Scientist: The surface this binder covers has a hydrophobic middle, flanked by histidines and arginines. It belongs to the PTS EIIA type-2 domain of the multiphosphoryl transfer protein from Xanthomonas campestris pv. campestris.

The target is: APVTPDLVRLRATARDKDDAIAQAAQLLVAAGCVAPGYDASMRRREGLANTFLGHGLAIPHGVGEDRHLVRRDGIAVLQLPEGVEWNPGQTTRLVVGIAAQSDTHITLLRRLTRLIQDPAQLEALFTTDDPAVIVAALTGD

The starting 72-residue minibinder is: MKSPEEILEFLEKLGINPISLVMFAYELGDDEEAEKRIREELKIMLEEVKEKYELDFDVDKVVDYIMEKAKQ

The predicted pose of the binder on its target:
């Protein structure tokens, strides 16, 4: 599965959106999912059109031109209990950074809509001390 | 029976923007199989919403509507 406990960072803080994206990219680099420099690609993509989904969720990902930097599929999750401003009036509390070589990310997007429909489950993801809870929510049936 | 437009308005009130989700999905993979997979996942989502909220709408028509809007 593209989400594993080593791709989850709990109880993080971010100074701003760019810092949050950089932390998500660092998780992807450390896990071997992307080459160094993917953070710049994610920031460029975010500048074209933000990736905020609402409800505290954002899905930063790289530009298509930089797909060569993706070595294998990976989903990094940065938990920000205190949040970070993503756009004016929009706070992100869970950053779901996506590196994709295939179409398995499409199922992830559907699972995120299921989470959006369950505010109690979302709050649990924002506050849990157990990365397995996040992994199960994003990979569960 | 609700129209595709009414269903999109309902989803927006839930905080779900399916056109944006389809656009994101294409950005991450846009081959011929991607559209088929996106349609399948969208159908699953809409069927779950239809059942959960006891809505009356044509799932396939709403899928088609969303996919057409995302291509614009």
């Amino acid at each position: 599965a593209p989400v594993t406990p080593d791709l989850v960072r709990l109880r993080a803080t971010a100074r701003d959106k760019d810092d949050a994206i950089a932390q998500a990219a660092q998780l992807l680099v450390a896990a071997g999912c992307v080459a160094p420099g993917y953070d710049a690609s994610m920031r460029r993509r975010e500048g074209l059109a933000n990736t905020f989904l609402g409800h505290g969720l954002a899905i930063p990902h790289g530009v298509g031109e930089d797909r060569h930097l993706v070595r294998r599929d990976g989903i990094a999750v940065l938990q920000l209990p205190e949040g970070v401003e993503w756009n004016p009036g929009q706070t992100t509390r869970l950053v779901v950074g996506i590196a994709a070589q295939s179409d398995t990310h499409i199922t992830l997007l559907r699972r995120l809509t299921r989470l959006i429909q369950d505010p109690a489950q979302l709050e649990a993801l924002f506050t849990t001390d157990d990365p397995a809870v996040i992994v199960a929510a994003l990979t569960g049936d | 029976m609700k129209s595709p437009e009414e269903i999109l308005e309902f989803l927006e009130k839930l905080g779900i923007n399916p056109i944006s989700l389809v656009m994101f999905a294409y950005e991450l993979g846009d081959d011929e199989e991607a559209e088929k997979r996106i349609r399948e996942e969208l159908k699953i989502m809409l069927e779950e919403v239809k059942e959960k909220y006891e809505l009356d709408f044509d799932v396939d028509k709403v899928v088609d509507y969303i996919m057409e809007k995302a291509k614009q």

Colleague: Nothing here comes from an assay; structures and binding effects alike are computed. Each mutant is compared with its parent, the best design so far.

Scientist: First come F24Y and E48N. The binder's Phe24, on helix 2, touches target Thr51, Leu53, Ile59 and His61; its Glu48, on helix 3, pairs with target Arg114. Is predicted binding up, down or flat?

Colleague: Flat, so the parent stays. The pose shifts, with Tyr24 hydrogen-bonding to target His105 and Asn48 to target Gln117. These bonds may offset the lost salt bridge.

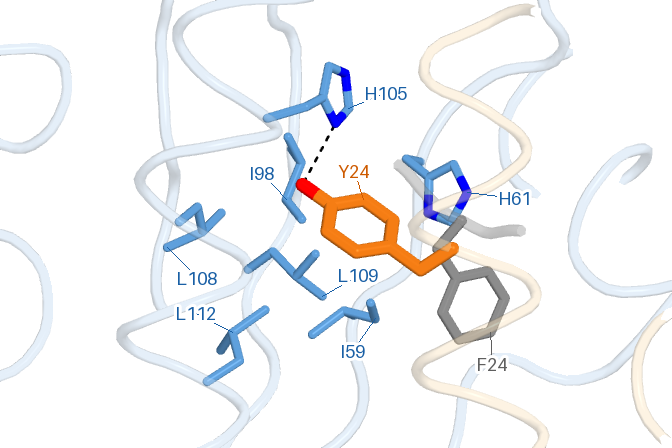
F24Y near target Ile59, His61 and His105, with the old side chain gray, the new orange and target residues blue. Only one of the repeated predictions is pictured each time, with dashes for its possible hydrogen bonds; only those that persist from model to model count as bonds in the text.

Scientist: Next are M23Q and L28F. Met23, on helix 2, has no steady contact, while loop residue Leu28 rests against target His61, Ile98, Ala100 and His105. Would predicted binding be worse or better?

Colleague: Neither. Gln23 stays unengaged, and Phe28 keeps leucine's neighbors while its backbone bonds to target Arg67. The site apparently accommodates a ring.

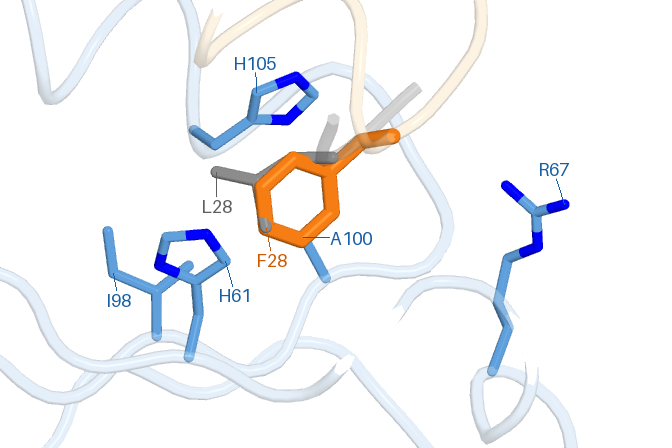
L28F among target His61, Arg67, Ile98, Ala100 and His105.

Scientist: What about R37Q and E41W, on helix 3? Arg37 pairs with target Asp103, and Glu41 engages target Ile106, Thr107 and Arg110. Is binding preserved?

Colleague: No, it's predicted to fall sharply. The pose is too uncertain to read contacts from. Trading salt bridges for an amide and a bulky ring may disrupt this face, but neither swap is isolated.

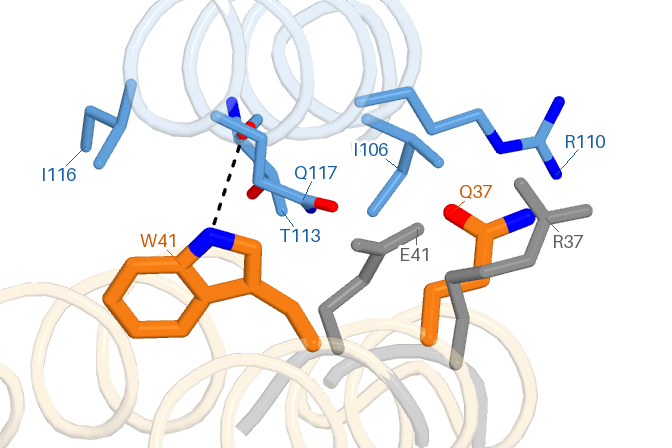
R37Q and E41W near target Ile106, Arg110 and Thr113, with the old binder laid onto the new pose.

Scientist: Now take L28F, R37N and I44E. Leu28 sits by target His61 and His105, Arg37 pairs with target Asp103, and helix 3's Ile44 touches target Arg110. Would this mutant bind less well?

Colleague: Yes, less well in the prediction. The binder shifts: Phe28 lacks the contact with target Ile98, Asn37 meets target Ile106, and Glu44 pairs with target Arg114. Lost packing may outweigh that new pairing.

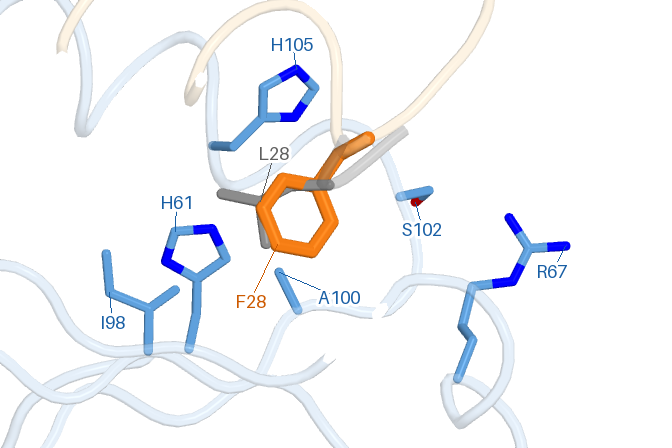
L28F beside target His61, Ala100 and His105.

Scientist: Is F24Y alone an improvement, adding a hydroxyl to the ring beside target Leu53, Ile59 and His61?

Colleague: No, it's predicted to be on par. Tyr24 keeps most of the packing and bonds to target Asn50's backbone, while binder Leu14 loses its bond to target His55. Either aromatic ring seems to serve.

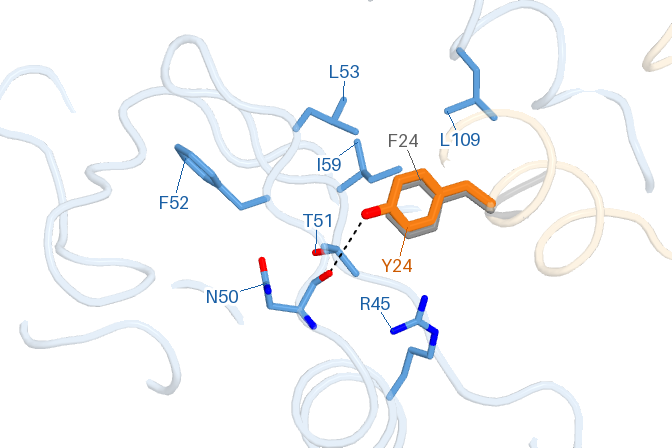
F24Y near target Asn50, Thr51, Leu53 and Ile59.

Scientist: Consider L8Y, E27D and I44E. Helix 1's Leu8 has no lasting contact, helix 2's Glu27 engages target Arg45, His61 and Arg67, and Ile44 touches target Arg110. Up, down or flat?

Colleague: Slightly down, as modelled. Tyr8 stays unengaged, Asp27 keeps glutamate's partners, and Glu44 touches target Arg110 without a salt bridge. Binder Phe24 and Leu28 lose target His61, which may explain the dip.

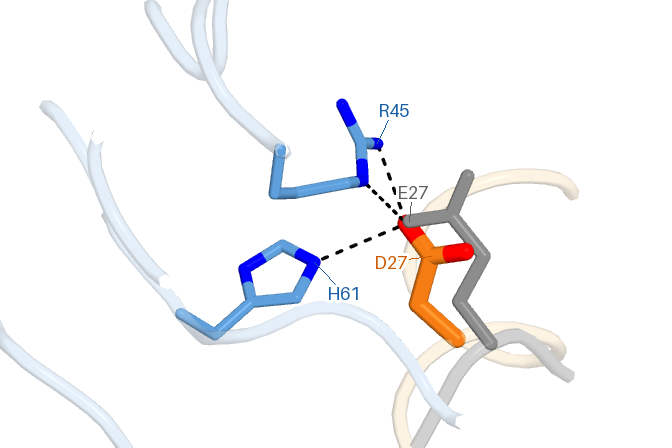
E27D beside target Arg45 and His61.

Scientist: G29D puts an acid on a loop glycine that only grazes target Arg67 and His105. Hypothetically, worse or better?

Colleague: Neither, by prediction. Asp29 lies against target Asp103 and His105, where its charge seems to find no strong partner.

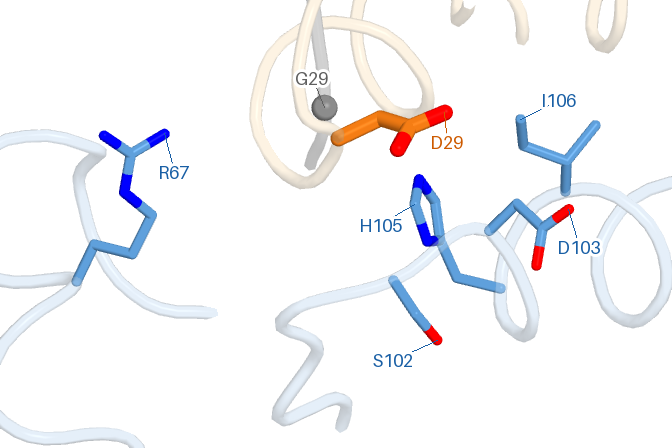
G29D near target Arg67, Asp103 and His105.

Scientist: E27D with L28F shortens the acid facing target Arg45 and enlarges the residue against target Ala100 and His105. Is binding preserved?

Colleague: Yes, predicted binding is essentially preserved. Asp27 holds the salt bridge and Phe28 the packing, probably doing the same jobs as before. The starting design remains the parent.

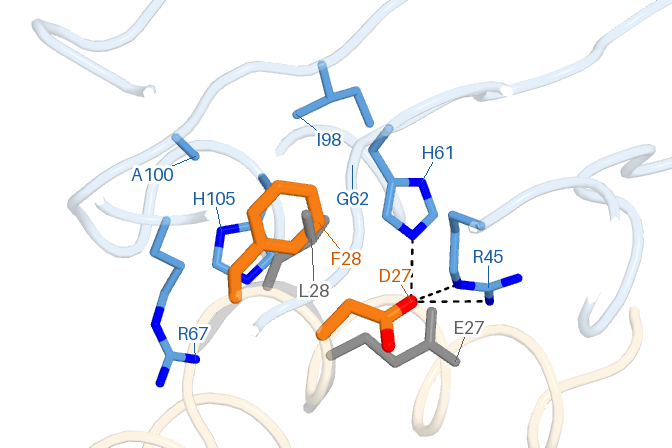
E27D and L28F near target Arg45, His61 and His105.

Scientist: Suppose E27D and G29D join R37A. Glu27 pairs with target Arg45, Gly29 skims target Arg67, and Arg37 pairs with target Asp103. Would that bind less well?

Colleague: No, it's expected to bind better, and it becomes the parent. In a shifted pose, Asp27 keeps target Arg45, Asp29 forms a salt bridge with target Arg67, and Ala37 hardly reaches the target. Binder Asn17 gains bonds to the backbone of target Phe52 and Leu53. Trimming Arg37 may let the binder settle differently, but the credit belongs to the combination.

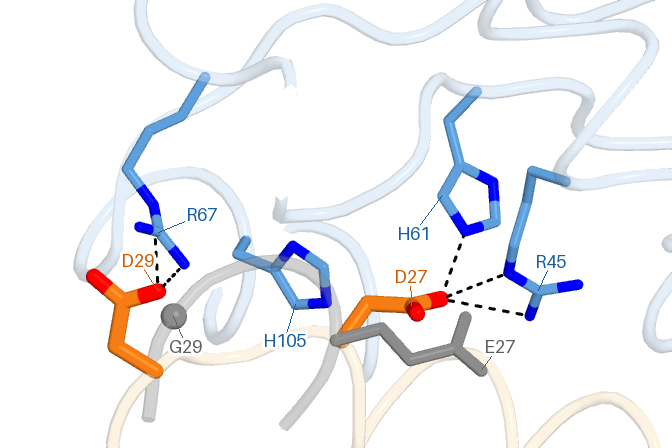
E27D and G29D near target Arg45, His61 and Arg67.

Scientist: Phe24 now nestles among target Ile59, His61, Ile98, His105, Leu108, Leu109 and Leu112. Is F24T an improvement?

Colleague: No, it's a predicted step backward. Thr24 reaches only target Ile59, His61 and Leu109. A small polar side chain probably underfills this largely hydrophobic pocket.

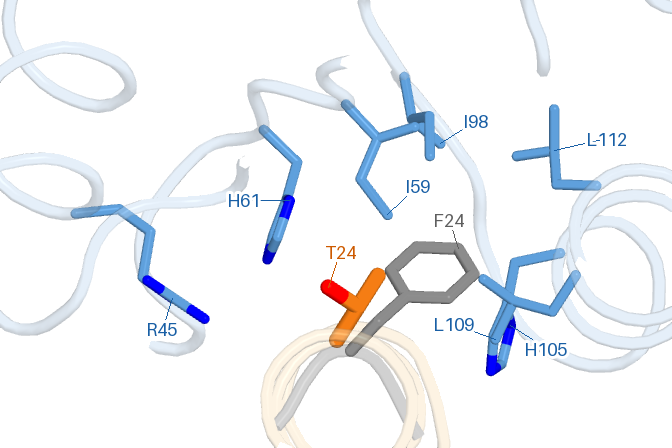
F24T among target Ile59, His61, Ile98 and Leu109.

Scientist: D27E and D29I change the acids paired with target Arg45 and Arg67, respectively. Up, down or flat?

Colleague: Predicted binding is down. Glu27 retains its salt bridge, but Ile29 lies against target Thr104, His105, Ile106 and Leu109, and binder Phe24 loses its histidine contacts. Giving up the Arg67 charge pair plausibly contributes, though the swaps aren't separated.

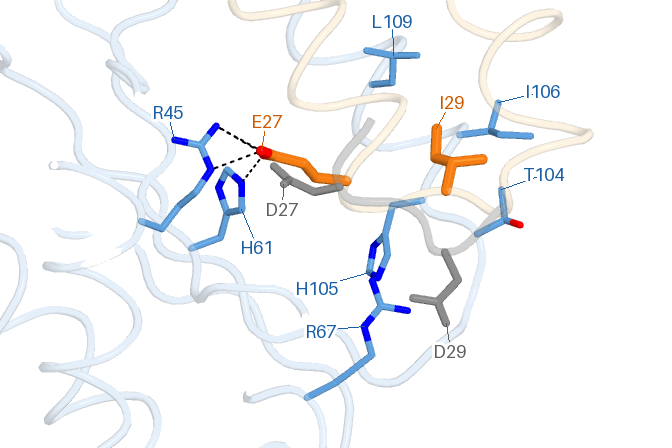
D27E and D29I near target Arg45, Arg67 and His105.

Scientist: In this parent, Leu28 touches target Ser102, His105 and Ile106. Would L28F alone make binding worse or better?

Colleague: Slightly better, as computed, so it carries forward. Phe28 contacts target His61, Ala100 and His105, and its backbone bonds to target Arg67. Earlier mutants containing it show no gain, so the ring's benefit probably depends on its surroundings.

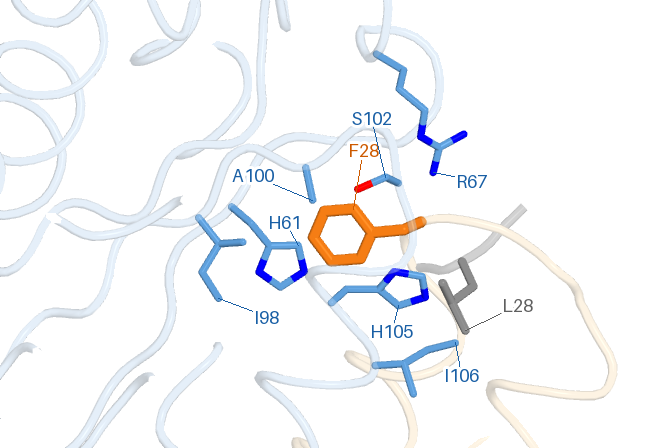
L28F among target His61, Arg67, Ala100 and His105.

Scientist: E48N and E51K are both on helix 3. Glu48 now just brushes target Gln117, and Glu51 has no stable partner on the target. Is binding preserved?

Colleague: Preserved and improved, the prediction says, making this the parent. Asn48 still only brushes Gln117 and Lys51 stays unengaged, so the contacts don't explain the gain.

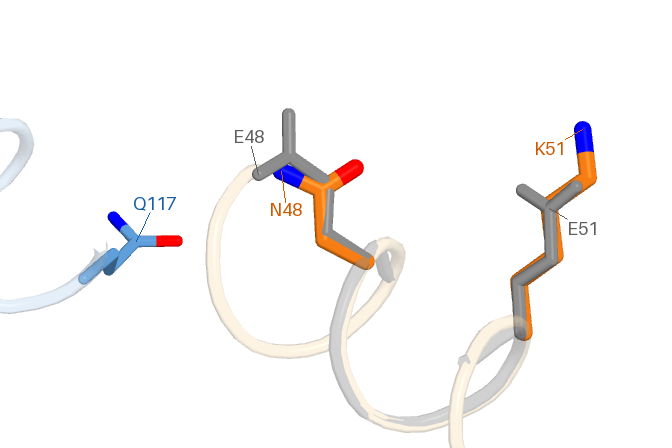
E48N and E51K with target Gln117.

Scientist: Take M23Y, A34I and M45H. Met23 touches target Ala49; on helix 3, Ala34 grazes target His105, Ile106 and Leu109, and Met45 meets target Gln117. Would this bind less well than the parent?

Colleague: Yes, far less well by prediction. Tyr23 keeps target Ala49, Ile34 presses on target His105 and Ile106, and His45 bonds to target Gln117. However, binder Leu14 and Gly15 lose their backbone bonds to target His55, and Ile16 leaves target Ile116. Added bulk may pry that edge loose.

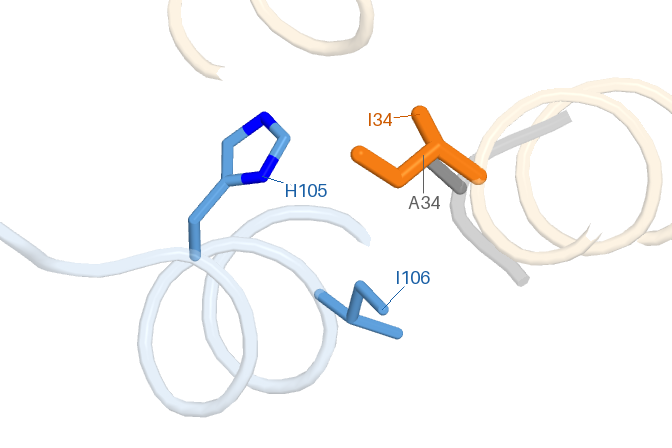
A34I beside target His105 and Ile106.

Scientist: Which design comes out best overall?

Colleague: The one carrying E27D, L28F, G29D, R37A, E48N and E51K. It's predicted to bind far better than the start, with moderate confidence in its interface.

Its sequence is: MKSPEEILEFLEKLGINPISLVMFAYDFDDDEEAEKAIREELKIMLENVKKKYELDFDVDKVVDYIMEKAKQ

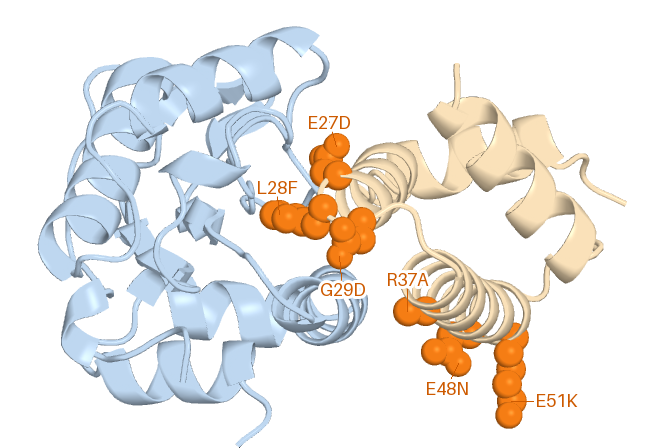
The final complex, with the target pale blue, the binder pale orange and side chains that differ from the start as orange spheres.

Scientist: So what does this target want from a binder?

Colleague: The predictions favor an aromatic ring at binder position 24, filling the pocket around target Ile59, Ile98 and Leu109, and a large hydrophobic residue at 28, with phenylalanine slightly ahead in the later pose. Around that core they favor acids facing arginines: binder Asp27 with target Arg45, Asp29 with Arg67, Glu40 with Arg110, and Glu41 with Arg110 and Arg114. Binder Leu14, Gly15 and Asn17 secure the edge through hydrogen bonds to the target's Phe52 to His55 loop.

Binder Ala37 is favored alongside the aspartates, and Asn48 with Lys51, though neither combination is pulled apart enough to credit one swap. The predictions argue against a small polar residue at 24, and against combinations that remove the paired acid at 29 or 41 or add bulk at 23 and 34.